The target is an Fe-S oxidoreductase from Anaerobacillus.

Target sequence: MALNLRMDHKTKTWIKKKGNYLTIKTVRVAGCCVGRPIDLLTKVGKPNELKMFHQISLDDITVYVQKGVNFKNDQITLNLFGIGLFKIITAEATSRF

Starting minibinder sequence: SLEDLYKKLVEIIKRIAAKRGLSEEEAEEIIQLFYKMMKRKIEKGGRSEEEAVRESIRLLRFMEAYLNNQ

All structures and binding effects described here are computed predictions, not measurements.

## Mutant 1: M37Y

How does M37Y affect the binder's affinity for the target?

Result: Predicted affinity shows no discernible change. On the binder's second helix, tyrosine keeps methionine's contact with target F81 and also reaches T90, without evident benefit. The starting design remains the incumbent, the best so far and the basis of the next mutant.

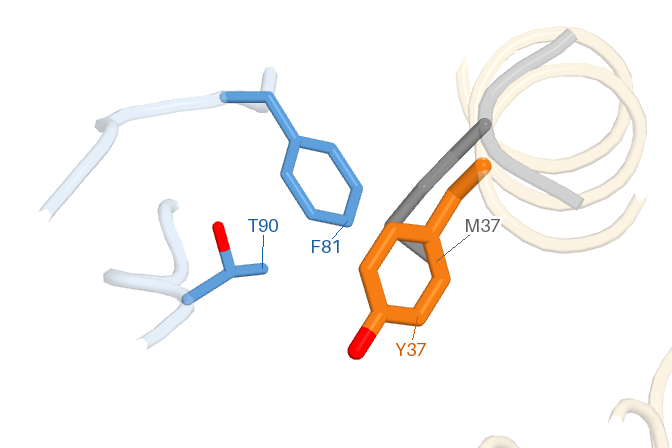
M37Y beside target F81 and T90, with the old side chain gray, the new one orange and target residues blue. Each close-up shows one of several predicted models, with close polar atoms joined by dashes; some don't hold up in repeat predictions, and the text doesn't count them.

## Mutant 2: F62S

Would F62S help or hurt the interaction?

Result: Neither, really, in the prediction. On the third helix, phenylalanine lies against target L41, T42 and K43, whereas serine only grazes T42. Binder Y66 also loses target K43 and V44, and binder A17 loses target F86. The contacts do not explain why this is tolerated, and the incumbent stays.

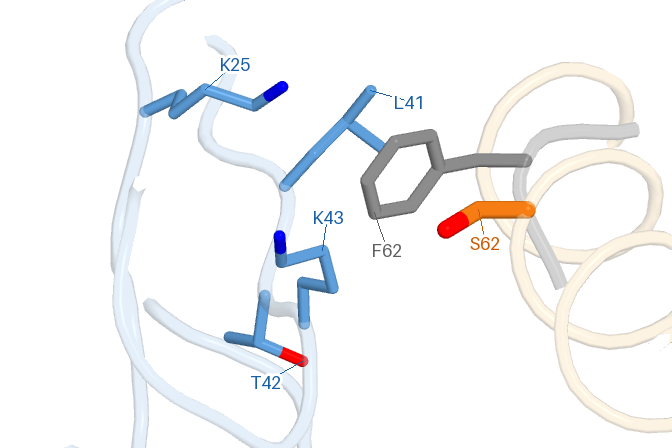
F62S with target K25, L41, T42 and K43.

## Mutant 3: E51G

Does E51G reduce the binder's affinity?

Result: Yes, predicted affinity falls. Binder E51 forms a salt bridge with target R36, and with glycine the binder cannot be placed reliably. Losing the charge pair may matter, as may glycine's tendency to loosen a helix, here the third. E51 is kept.

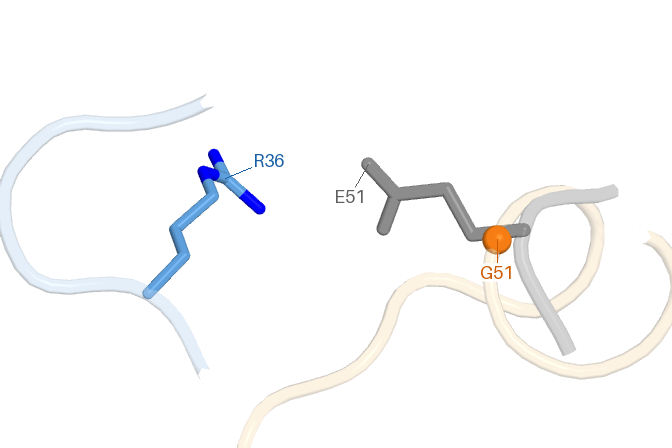
E51G with target R36.

## Mutant 4: L33E

What does L33E do to binding?

Result: It weakens predicted binding. Leucine on the second helix rests against target F81, G82 and I83, while the mutant has no dependable binding arrangement. This nonpolar patch probably accommodates a charge poorly, so L33 stays.

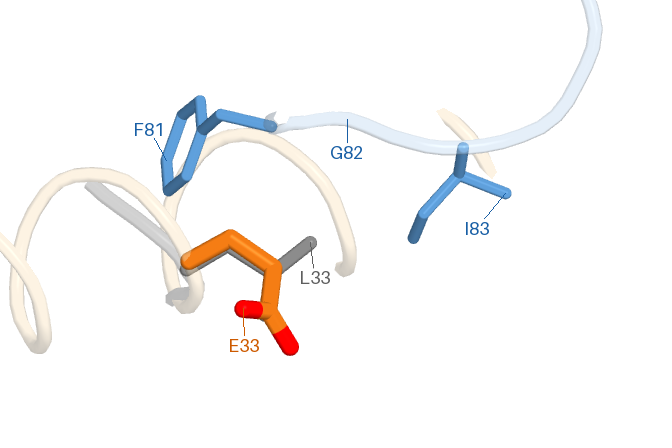
L33E laid onto the incumbent's pose, with target F81, G82 and I83.

## Mutant 5: G45L

What effect does G45L have on affinity?

Result: No clear effect is predicted. Glycine in this binder loop skims target P37, and leucine only brushes target E92, while binder A17 loses target F86. The added bulk seems to find little to hold and is not carried forward.

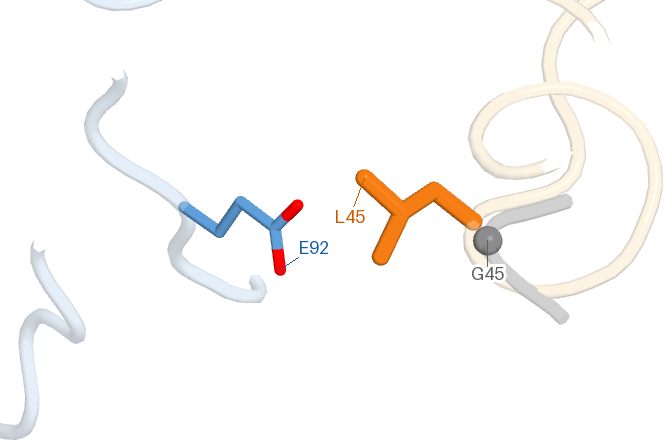
G45L with target E92.

## Mutant 6: Y66E

Would Y66E help or hurt binding?

Result: It is predicted to help, and this mutant becomes the incumbent. Tyrosine on the third helix touches target K43 and hydrogen-bonds to the backbone of V44. Glutamate gives up that bond but stays against K43, whose positive charge plausibly favors an acidic neighbor.

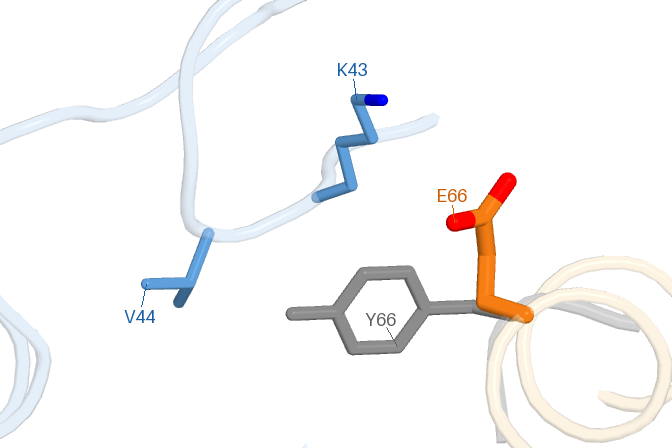
Y66E with target K43 and V44.

## Mutant 7: L59Q

Does L59Q lower affinity for the target?

Result: No, it raises predicted affinity and joins Y66E in the incumbent. On the third helix, glutamine preserves leucine's contacts with target L41 and I88 and adds a hydrogen bond to the backbone of T42. The gain likely comes from satisfying a polar backbone group without sacrificing packing.

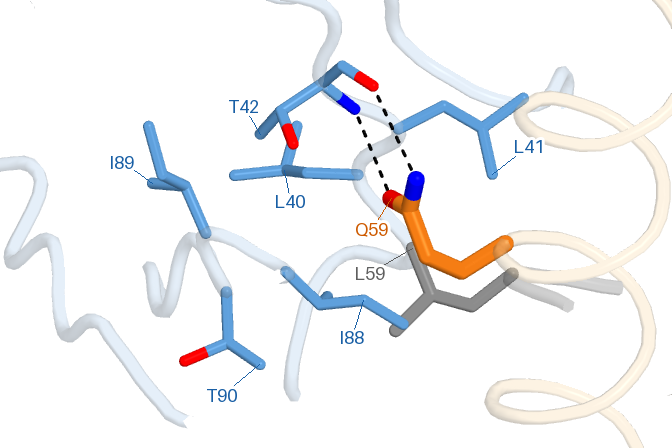
L59Q among target residues including L41, T42 and I88.

## Mutant 8: I16L

What happens to binding with I16L?

Result: Modelled binding weakens, so I16 stays. Both side chains meet target F86 from the first helix, but with leucine, binder I13 loses its contact with that ring. Isoleucine's shape may let the two binder residues share it.

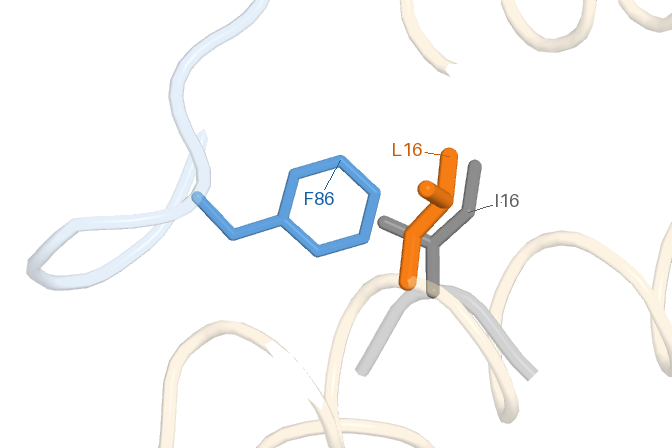
I16L with target F86.

## Mutant 9: F34M

How does F34M affect affinity?

Result: Computed affinity is about the same, and F34 stays. On the second helix, methionine keeps phenylalanine's contact with target F81 but loses I88. New contacts may compensate: binder R20 meets target F86, and binder M37 meets target T90.

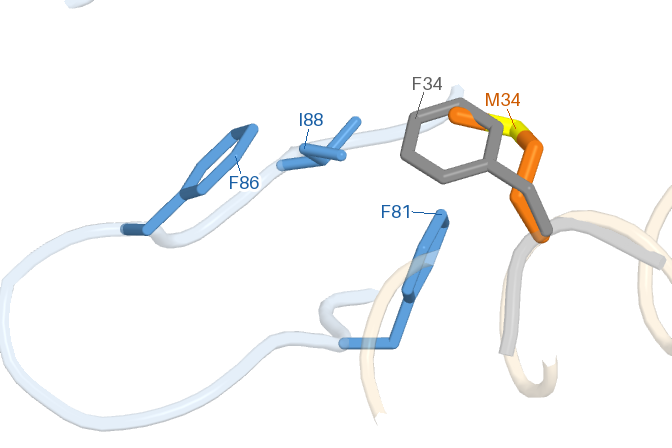
F34M with target F81, F86 and I88.

## Mutant 10: R20L

Would R20L help or hurt the interaction?

Result: It helps in the prediction, joining Y66E and L59Q in the incumbent. Arginine on the first helix touches target L85 and hydrogen-bonds to its backbone. Leucine forfeits the bond but nestles against both L85 and F86, suggesting that this greasy patch prefers nonpolar cover.

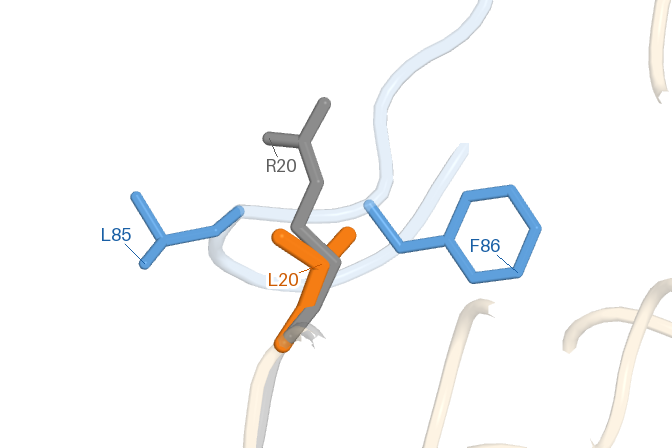
R20L with target L85 and F86.

## Mutant 11: G45Q

Does G45Q reduce affinity?

Result: Yes, it reduces predicted affinity, and G45 stays. Glutamine trades glycine's faint contact with target P37 for a hydrogen bond to target E92, which does not explain the decline. Since leucine is tolerated here in the starting design, a strict need for glycine in this loop seems unlikely.

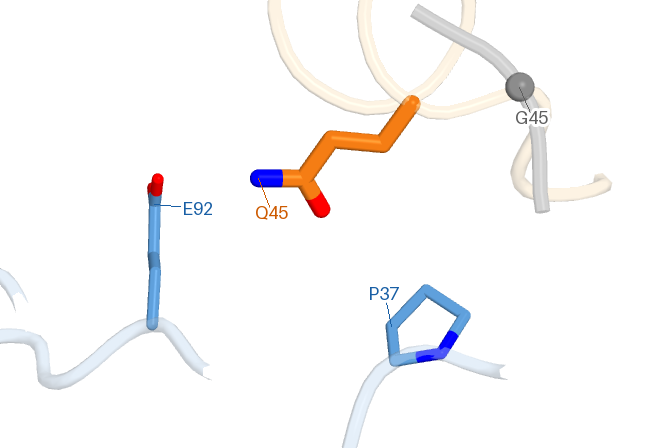
G45Q with target P37 and E92.

## Mutant 12: F62V

What does F62V do to binding?

Result: It is predicted to weaken binding, so F62 stays. Phenylalanine spans target K25, L41, T42 and K43, while valine reaches only L41 and K43. Binder E66 loses a salt bridge with target K43 and binder E26 loses target I83, although binder L33, Q59 and L60 gain contacts. Because serine is tolerated in the starting design, the ring's value may depend on its neighbors, perhaps E66.

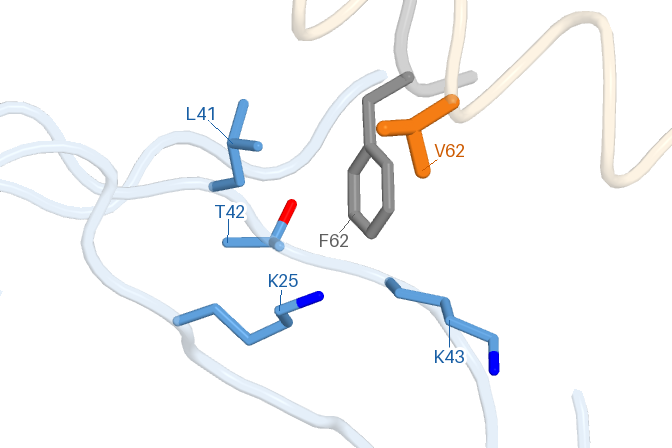
F62V with target K25, L41, T42 and K43.

## Mutant 13: R47F

What effect does R47F have on affinity?

Result: Predicted affinity decreases, and R47 is retained. Both side chains lean on target P37 from a binder loop, so the contacts offer no explanation. Arginine's charge may suit surroundings that include the acidic target residues D39 and E92.

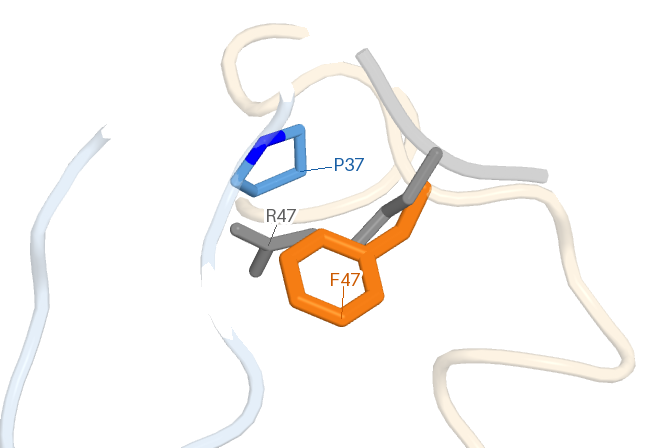
R47F with target P37.

## Mutant 14: I16Y

Would I16Y help or hurt binding?

Result: It is predicted to hurt greatly, and the incumbent stands. Tyrosine still touches target F86, but binder I13 and A17 lose that ring, and binder L20 loses target L85. Binder L33 and F34 now meet F86, and binder M37 reaches target I88. As with leucine, a different shape seems to disturb the first helix's fit, here more severely.

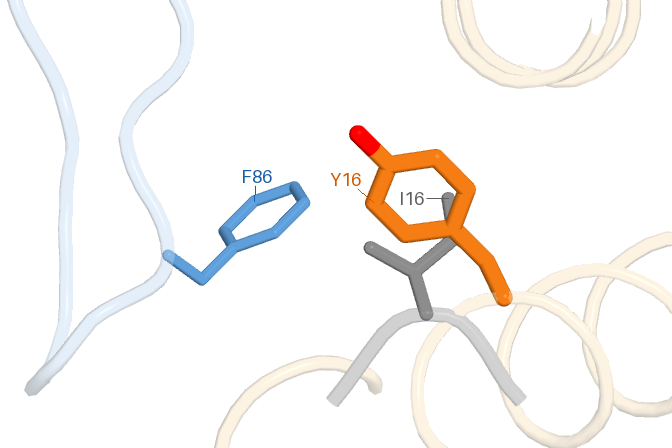
I16Y with target F86.

## Mutant 15: R40H

Does R40H lower the binder's affinity?

Result: No, predicted affinity holds steady. Neither side chain at this second-helix position consistently touches the target. Binder K41 and R47 gain salt bridges with target E92, but these bring no clear advantage, and R40 stays.

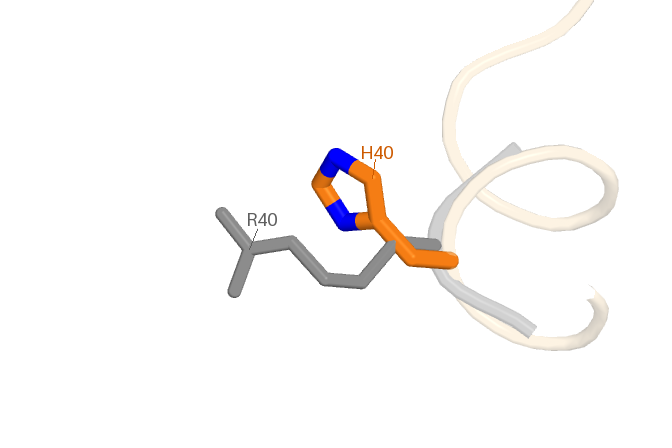
R40H, with no target residue close enough to be drawn.

## Mutant 16: K41N

What happens to binding with K41N?

Result: Predicted binding weakens sharply, so K41 is kept. Lysine on the second helix lies against target E92. Asparagine makes no lasting contact, and the binder sits differently on the target, suggesting that the long, positive side chain helps set its orientation.

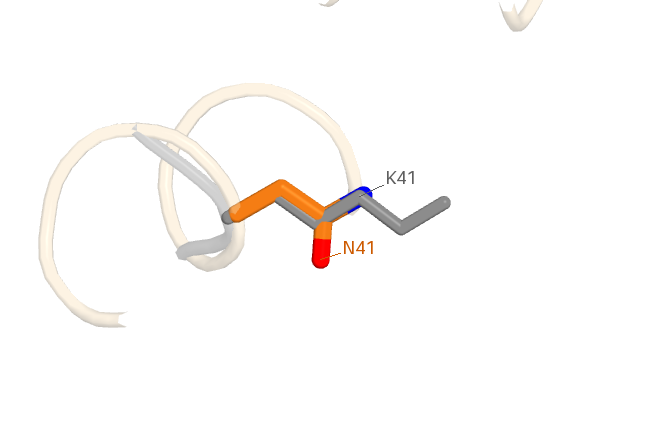
K41N, with the old binder laid onto the new pose and no target residue close enough to be drawn.

## Mutant 17: I30V

How does I30V affect affinity?

Result: Computed affinity barely changes, and I30 stays. On the second helix, valine keeps isoleucine's contacts with target I83 and F86. Binder L22 and L33 gain contact with I83, perhaps making up for the smaller side chain.

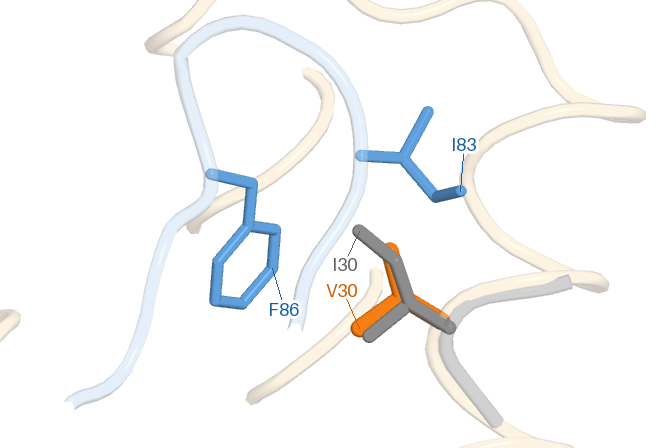
I30V with target I83 and F86.

## What the target wants from a binder

The overall best design is Y66E+L59Q+R20L, predicted to bind far better than the start, with a confidently modelled interface.

Final sequence: SLEDLYKKLVEIIKRIAAKLGLSEEEAEEIIQLFYKMMKRKIEKGGRSEEEAVRESIRQLRFMEAELNNQ

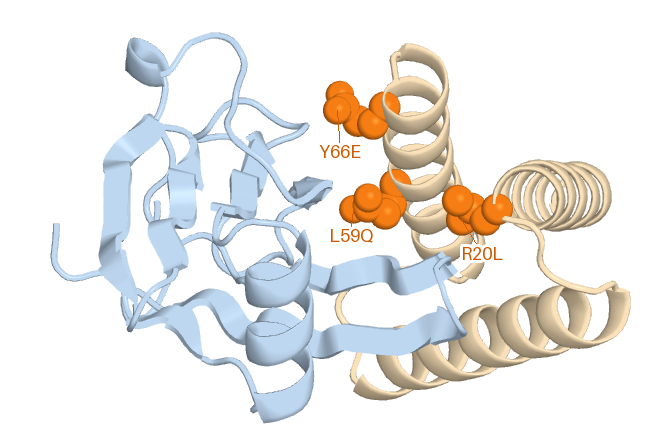
The final complex, with the target pale blue, the binder pale orange and the substituted side chains as orange spheres.

The predictions favor nonpolar cover for target F81, I83, L85, F86 and I88. Binder I13, I16, A17, L20, L22, I30, L60 and M63 surround F86, while binder L33, F34 and M37 cover F81. Position 16 prefers isoleucine to leucine and especially to tyrosine, position 20 prefers leucine to arginine, and glutamate is best avoided at 33. Positions 30, 34 and 37 accept the largely nonpolar alternatives tried.

Along target L41 to K43, the predictions favor glutamine at binder position 59 to bond with the backbone, glutamate at 66 to pair with K43, and, in that setting, phenylalanine over valine at 62. Nearby, binder R58 pairs with target D39, though its contribution is untested.

They also favor keeping the binder's charged R47, E51 and particularly K41, and avoiding glutamine at 45. An added contact alone does not ensure better predicted binding.